# Mutating a nanobody against bacteriohemerythrin

The target is bacteriohemerythrin from Maridesulfovibrio: MYRIKWNDKYSTGNVEIDKQHMQLFEIFNEYLAEKKKRSSLKYLILSIDLLGYCQEHFKTEEQLMLSANYPFFEEHKSEHANIYAAVENLVNKVYNGDSIDDVAADEFLFSWVEQHIVKKDCDVIEWINNGRI

The starting nanobody, numbered sequentially rather than by an antibody scheme: QVKLQESGGGLVQPGGSLRLSCASSVPLNEFTVAGWYRQAPGKQRELVAGIAGNGETDYADSVKGRFTISRDDAKNTVFLQMNSLTTEDTAVYYCNAFTFSSSGNSMYWGQGTQVTVSS

Predicted structure:
Amino acid sequence: MYRIKWNDKYSTGNVEIDKQHMQLFEIFNEYLAEKKKRSSLKYLILSIDLLGYCQEHFKTEEQLMLSANYPFFEEHKSEHANIYAAVENLVNKVYNGDSIDDVAADEFLFSWVEQHIVKKDCDVIEWINNGRI
Amino acid sequence: QVKLQESGGGLVQPGGSLRLSCASSVPLNEFTVAGWYRQAPGKQRELVAGIAGNGETDYADSVKGRFTISRDDAKNTVFLQMNSLTTEDTAVYYCNAFTFSSSGNSMYWGQGTQVTVSS
């Protein structure tokens, strides 16, 4: 079963962003653990938590990028919107009971989230710290 | 438009009880799920209990058997009965609700109520 373990490679160097990424990993891992049971309100609530936490986290990052005049803000925000929509579709499937199988789809979505953290979020903090264009 | 208002927090001794209330400005049947979260100082916010429109409930393992979530649709209020409290239950407790709709999903938070368990 896919599981994200926090380690130093995920650290952006920003305390608040790193805290939020750690919480996102915890929610994701709890969702996967409950998905195997498939019949509980907890499974639905965890999918909703993932959606809500993504929204809060993306808002934090977008505010940071705006305050710093990050030059690739629009591209980064567009990726946030795409990830949010994919998680929203996940919640819809969980609520409707439509998807039983999609371990591969879940792993793809969470791999996408992981890659976003490692690459895009670290790029933002690096640019801010170094004044890059 | 949707407002959630918590009440019932306070100071209580270990082993004591509190009942939290969350008053909604709209009928509870508009929510897919409502529930309680808590956040202790320096810790991440965590789910405590949830209740669905059909009355199904769920609890964090740390509170199972001690806490009971319920709802009163006539009063538009969700309750959390907290028994056998310990210092580990000290936190700000937030009421939360989620509405699923075809035009988008909405999540609502109250402002929180402090619960302090101290001898």
């Amino acid at each position: 079963m896919y599981r994200i373990k926090w380690n130093d490679k995920y650290s952006t160097g920003n305390v608040e962003i790193d805290k939020q990424h750690m919480q996102l990993f915890e929610i994701f891992n709890e969702y996967l653990a409950e998905k195997k049971k498939r019949s509980s309100l907890k499974y639905l609530i965890l999918s909703i938590d993932l959606l809500g936490y993504c929204q809060e986290h993306f808002k934090t990052e977008e505010q940071l990028m705006l305050s710093a005049n990050y030059p690739f803000f629009e591209e980064h925000k567009s990726e946030h919107a795409n990830i949010y929509a994919a998680v929203e579709n996940l919640v819809n499937k969980v609520y409707n009971g439509d998807s039983i199988d999609d371990v591969a789809a879940d792993e793809f979505l969470f791999s996408w989230v992981e890659q976003h953290i490692v690459k895009k979020d670290c790029d933002v903090i690096e640019w801010i710290n170094n004044g890059r264009i | 438009q949707v407002k959630l208002q918590e009440s019932g927090g306070g100071l209580v001794q270990p082993g004591g009880s509190l009942r939290l209330s969350c008053a909604s400005s709209v009928p509870l049947n508009e929510f897919t799920v409502a529930g309680w979260y808590r956040q202790a100082p320096g810790k991440q916010r965590e789910l405590v209990a949830g209740i669905a429109g059909n009355g199904e409930t769920d609890y964090a393992d740390s509170v199972k058997g001690r806490f009971t979530i319920s709802r009163d649709d006539a009063k538009n209020t969700v309750f959390l009965q907290m028994n056998s409290l310990t210092t580990e239950d000290t936190a700000v407790y937030y009421c939360n609700a989620f509405t699923f709709s075809s035009s988008g999903n909405s999540m609502y938070w109250g402002q929180g109520t402090q619960v302090t368990v101290s001898s």

All structures and outcomes here are computational predictions about the interface, not measurements.

## CDR3 and the end of CDR2

Trial 1 mutates the binder's asparagine 105 to histidine. This CDR3 residue rests against the target's Glu88 and hydrogen-bonds to it. The mutation is predicted to be neutral, so the starting design remains the parent sequence. Histidine keeps that bond, adds one to the target's Tyr84 and touches Leu51, but a lost hydrogen bond between binder Gln44 and target Gln23 may offset the gain.

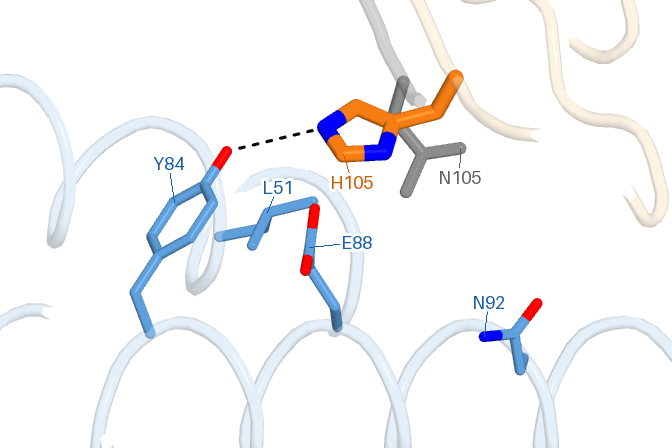
Asparagine 105 to histidine near Leu51, Tyr84, Glu88 and Asn92, with the old side chain gray, the new one orange and target residues blue. Here and below, any dashes link polar atoms that lie close in one sampled model; the text counts only contacts that most of the models share.

Trial 2 changes the same Glu88 partner, asparagine 105, to arginine. Computed binding goes down. Despite its positive charge, arginine leaves the target's Glu88 and hydrogen-bonds to Asn92, while binder Met107 loses contact with target Gly52. The side chain is probably too long to use the nearby acid.

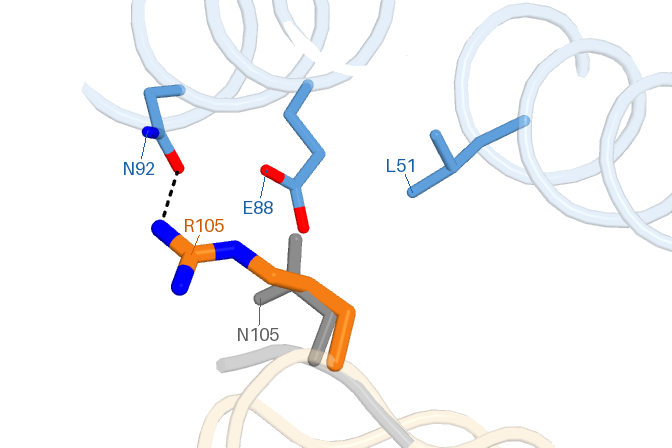
Asparagine 105 to arginine, with the target's Leu51, Glu88 and Asn92.

Trial 3 combines aspartate 58 to alanine in CDR2 with methionine 107 to leucine in CDR3. Asp58 lies against the target's Leu41 and Lys42, forming a salt bridge with the lysine, and Met107 contacts Ile48 and Gly52. The pair is expected to enhance affinity and becomes the parent sequence. Ala58 keeps both neighbors, binder Asp61 takes over the salt bridge, and Leu107 only grazes methionine's partners. Alanine may suit the greasy Leu41 better than a carboxylate does, but neither mutation can be credited separately.

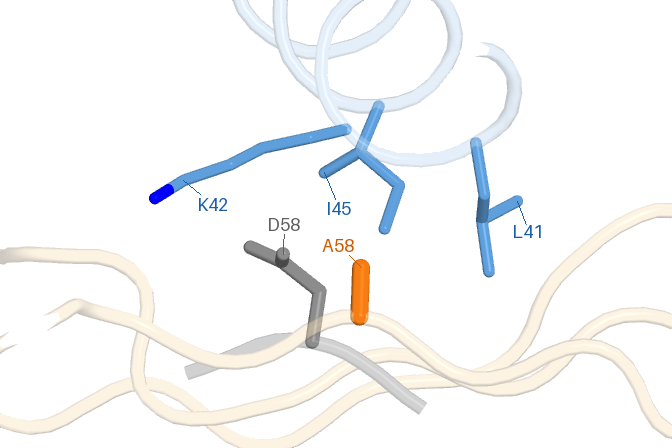
Aspartate 58 to alanine, with the target's Leu41, Lys42 and Ile45.

Trial 4 pairs asparagine 105 to histidine with leucine 107 to isoleucine, replacing the partner of target Glu88 and a light contact with Ile48 and Gly52. Computed binding holds level, and the parent sequence stays. His105 again bonds to the target's Tyr84 and Glu88 and touches Leu51, while Ile107 is as peripheral as leucine. Extra contacts at 105 apparently add little.

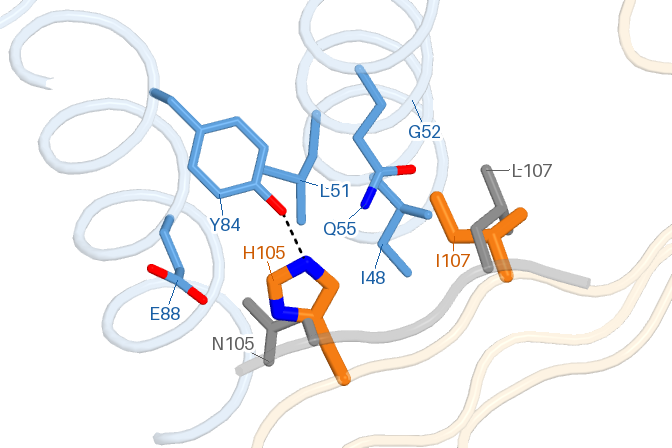
Asparagine 105 to histidine and leucine 107 to isoleucine, with target residues including Ile48, Gly52, Tyr84 and Glu88.

## Around the target's hydrophobic patch

Trial 5 mutates CDR3 phenylalanine 98 to tyrosine, where the ring sits against the target's Ile48, Leu51 and Val91. The change is predicted to be neutral and is not kept. Tyrosine covers the same residues, suggesting that the ring does the work and the hydroxyl is merely tolerated.

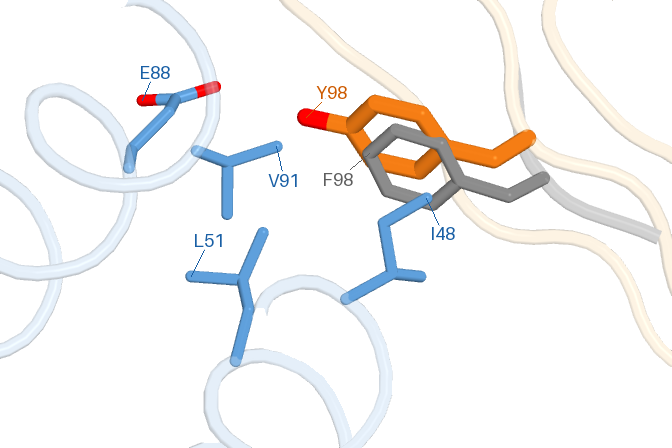
Phenylalanine 98 to tyrosine, with the target's Ile48, Leu51, Glu88 and Val91.

Trial 6 takes phenylalanine 98 to isoleucine on that same nonpolar patch. This variant is a far poorer predicted binder. Isoleucine reaches only the target's Ile48. Elsewhere, binder Ala52 loses target Leu41, and binder Asn105 loses its bond to Glu88. A shorter, branched side chain seems unable to span the patch, even though it is hydrophobic.

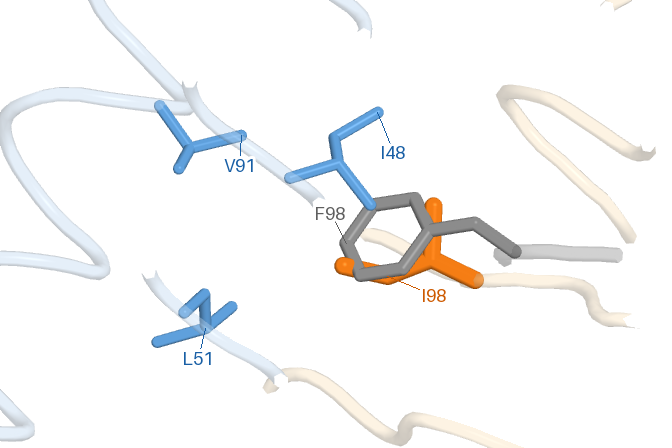
Phenylalanine 98 to isoleucine, with the target's Ile48, Leu51 and Val91.

Trial 7 makes two mutations, glycine 50 to isoleucine in CDR2 and leucine 107 to aspartate. Gly50 just brushes the target's Leu41 and Ile45, as Leu107 does Ile48 and Gly52. The variant underperforms badly in silico, and no reliable complex emerges. Isoleucine may crowd a space that fits glycine, or aspartate may be costly beside a nonpolar surface. The trial cannot separate these possibilities.

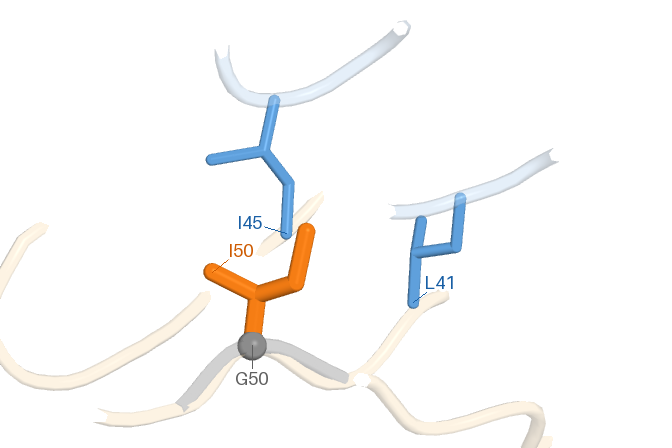
Glycine 50 to isoleucine, laid onto the earlier design's pose, with the target's Leu41 and Ile45.

Trial 8 changes CDR3 phenylalanine 100 to threonine, removing a ring that contacts the target's Val91, Asn92 and Tyr95. Predicted affinity is essentially unchanged, and the mutation is set aside. Threonine retains only Tyr95, but binder Asn105 gains a hydrogen bond to target Asn92, which may compensate. This ring appears more dispensable than the one at 98.

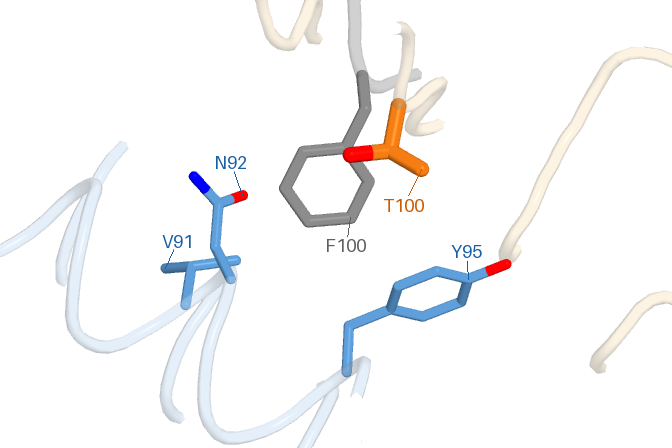
Phenylalanine 100 to threonine, with the target's Val91, Asn92 and Tyr95.

Trial 9 mutates phenylalanine 98 to valine, again opposite the target's Ile48, Leu51 and Val91. It is predicted to be deleterious. Valine holds only Ile48, and binder Phe100 gains contact with that residue while losing Asn92. Insufficient reach is again the likely cause. Phe100 may partly fill the gap, which could explain why the penalty is milder than with isoleucine.

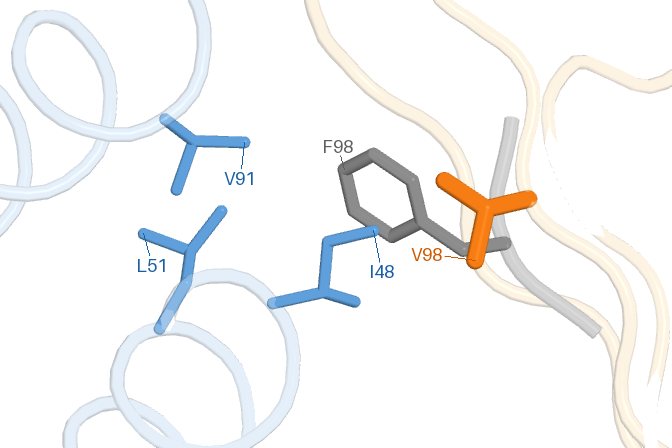
Phenylalanine 98 to valine, with the target's Ile48, Leu51 and Val91.

Trial 10 joins isoleucine 51 to threonine with phenylalanine 98 to tyrosine. Ile51, in CDR2, scarcely meets the target's Leu41, while Phe98 covers the hydrophobic patch. The pair is expected to reduce affinity. Both new residues keep the old contacts, so these offer no explanation. Since Tyr98 alone is neutral, suspicion falls on Thr51 or the combination.

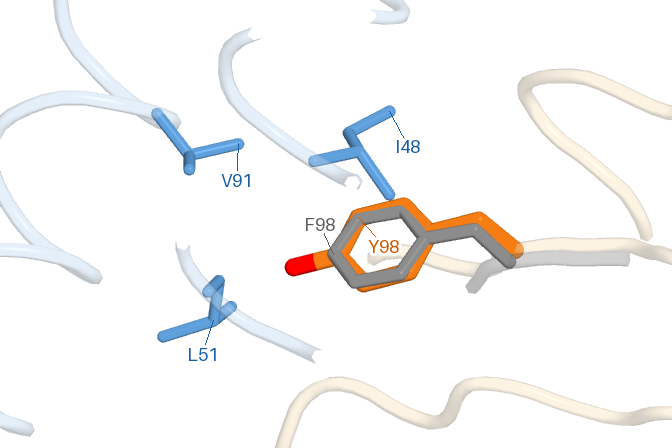
Phenylalanine 98 to tyrosine, with the target's Ile48, Leu51 and Val91.

Trial 11 mutates CDR1 valine 33 to tyrosine. The valine rests on the target's Ile45. The result is a poorer predicted binder, even though tyrosine contacts both Ile45 and Ile48. The contacts do not account for the loss, but a large ring may fit awkwardly where a compact side chain suffices.

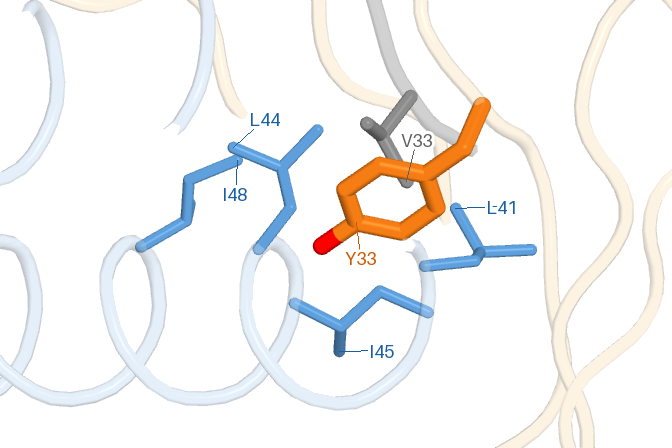
Valine 33 to tyrosine, with the target's Leu41, Leu44, Ile45 and Ile48.

## Loop positions at the rim

Trial 12 introduces isoleucine 51 to arginine and leucine 107 to serine. The old residues make only glancing contact, Ile51 with the target's Leu41 and Leu107 with Ile48 and Gly52. The variant matches the parent sequence in silico and is not retained. Arg51 still grazes Leu41, and Ser107 has no consistent partner. Neither position seems to require a hydrophobic side chain.

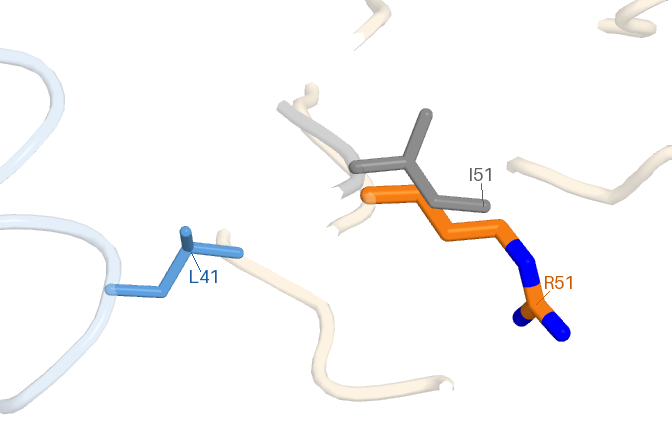
Isoleucine 51 to arginine, with the target's Leu41.

Trial 13 changes threonine 99 to isoleucine and serine 103 to glutamate, at CDR3 positions with no persistent target contact. Computed binding stays about the same, as does the choice of parent sequence. Neither replacement engages the target, which probably explains why the added bulk and charge matter so little.

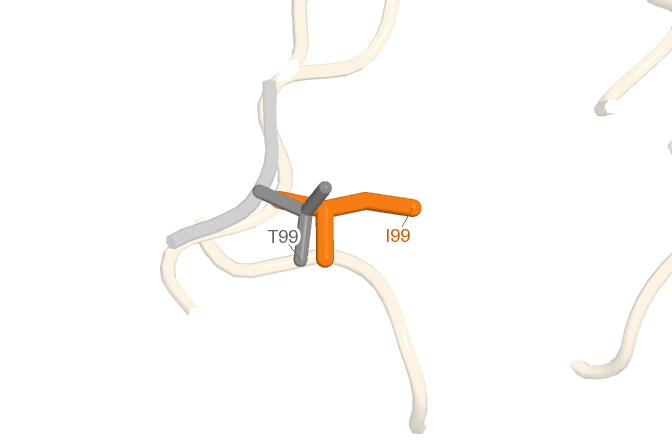
Threonine 99 to isoleucine, with no target residue close enough to be drawn.

## CDR2 and CDR3 across the target's helices

Trial 14 combines alanine 52 to valine in CDR2 with asparagine 105 to arginine. Ala52 sits against the target's Leu41, and Asn105 bonds to Glu88. The pair is predicted to be strongly deleterious, and the binder has no dependable placement. Arg105 is already unfavorable in the starting background, and valine may add crowding at Leu41, though its share is unknown.

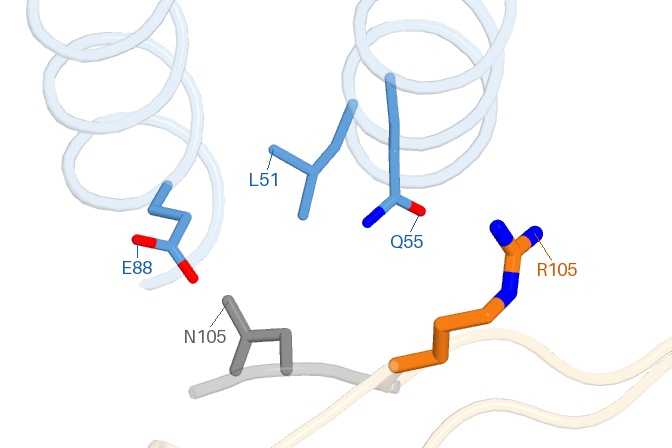
Asparagine 105 to arginine, laid onto the earlier design's pose, with the target's Leu51, Gln55 and Glu88.

Trial 15 mutates glutamate 56 to glycine and phenylalanine 100 to serine. The binder's Glu56, in CDR2, hydrogen-bonds to target Ser40 and the backbone of Leu41, and also leans on Leu41. Phe100 contacts the target's Val91, Asn92 and Tyr95. Computed binding goes down sharply, leaving no trustworthy model of the complex. Because threonine is tolerated at 100, losing the glutamate's bonds is the likelier cause, although serine may contribute.

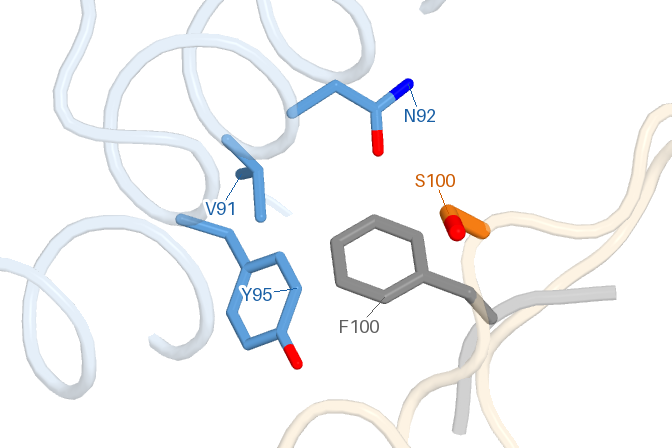
Phenylalanine 100 to serine, with the target's Val91, Asn92 and Tyr95.

Trial 16 changes CDR2 threonine 57 to arginine, at a position that only skims the target's Leu41. The mutation is predicted to be neutral and is dropped. Arginine makes the same marginal contact, so its charged end probably points into solvent.

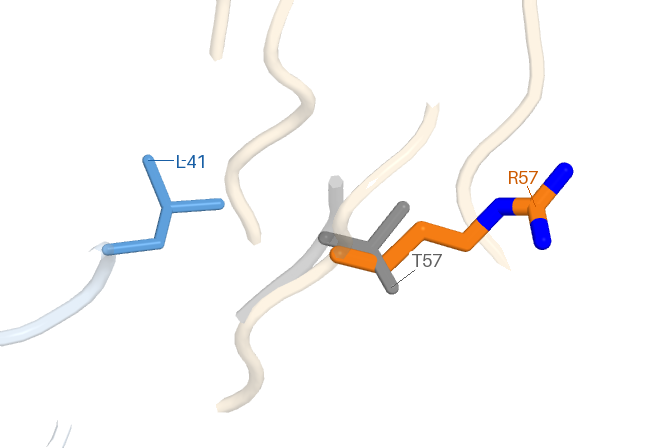
Threonine 57 to arginine, with the target's Leu41.

Trial 17 pairs glutamate 56 to leucine with phenylalanine 98 to tyrosine. The glutamate bonds to the target's Ser40 and Leu41 backbone, and the ring covers Ile48, Leu51 and Val91. The variant is expected to reduce affinity severely, and its binding orientation is uncertain. With Tyr98 neutral alone, position 56 is the probable cause. Leucine offers nonpolar bulk but, like glycine, has no side chain that can accept hydrogen bonds.

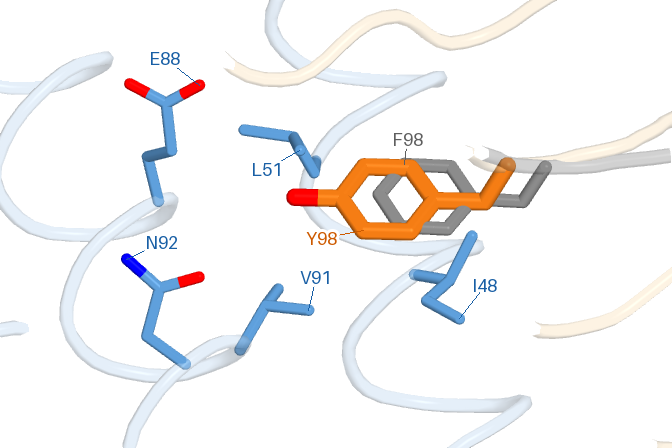
Phenylalanine 98 to tyrosine, with the target's Ile48, Leu51, Glu88, Val91 and Asn92.

## CDR1

Trial 18 mutates phenylalanine 31 to asparagine. This CDR1 ring has no stable contact with the target. The variant outperforms the parent sequence in silico and replaces it. Asn31 hydrogen-bonds to the target's Tyr95. Binder Phe100 trades Asn92 for Leu44 and Ile48, and Asn105 gains a bond to Asn92, while Thr32 loses Tyr95 and Val33 loses Ile45. The gain plausibly reflects both the new polar partner for Tyr95 and a closer fit of CDR3.

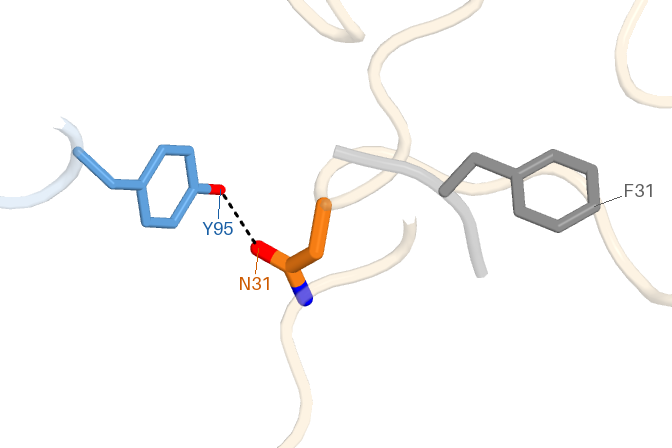
Phenylalanine 31 to asparagine, with the old binder laid onto the new pose beside the target's Tyr95.

## The resulting complex

The best design carries phenylalanine 31 to asparagine, aspartate 58 to alanine and methionine 107 to leucine. It is a far better predicted binder than the starting nanobody, and its interface is modelled with confidence.

Its sequence is: QVKLQESGGGLVQPGGSLRLSCASSVPLNENTVAGWYRQAPGKQRELVAGIAGNGETAYADSVKGRFTISRDDAKNTVFLQMNSLTTEDTAVYYCNAFTFSSSGNSLYWGQGTQVTVSS

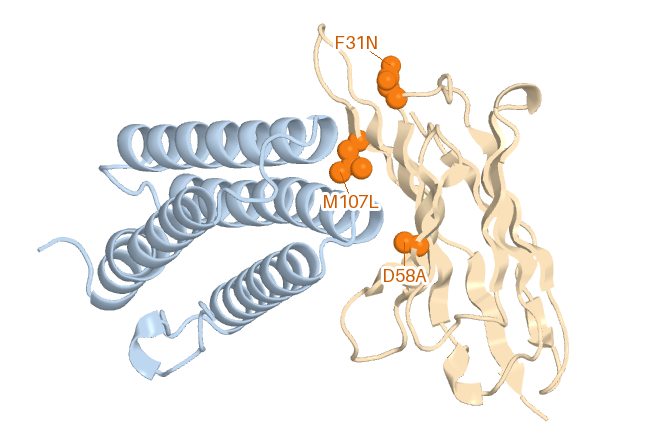
The whole final complex, with the target pale blue, the binder pale orange and side chains that differ from the start as orange spheres.

## What this target wants from a binder

The predictions favor broad coverage of the target's nonpolar helical face, with hydrogen bonds around it. Binder position 98 calls for an aromatic ring, phenylalanine or tyrosine, spanning the target's Ile48, Leu51 and Val91. Phe100 extends the coverage to Leu44 and Tyr95, although threonine is tolerated there in the earlier parent sequence.

At the edges, the models favor binder Glu56 bonding to target Ser40, Asn31 bonding to Tyr95, and a moderately sized polar residue at 105, asparagine or histidine, facing Glu88. Small side chains at binder positions 33, 50, 52 and 58 appear suited to the target helix bearing Leu41 and Ile48, though only 33 is tested alone. Positions 57, 99, 103 and 107 seem to carry little of the interface.

The framework also takes part, untested by mutation. Binder Tyr37 bonds to target Asp49, binder Leu47 meets Ile45, and binder Arg45 forms a salt bridge with the target's own Glu56. Binder Lys64 lies near target Lys42, a possible source of repulsion.

The predictions argue against isoleucine or valine at binder position 98, arginine at 105, tyrosine at 33, and removing the hydrogen-bonding side chain at 56. Ile50, Thr51, Val52 and Asp107 warrant caution, though each appears only alongside another mutation. Added contacts alone are a poor guide to computed affinity on this surface.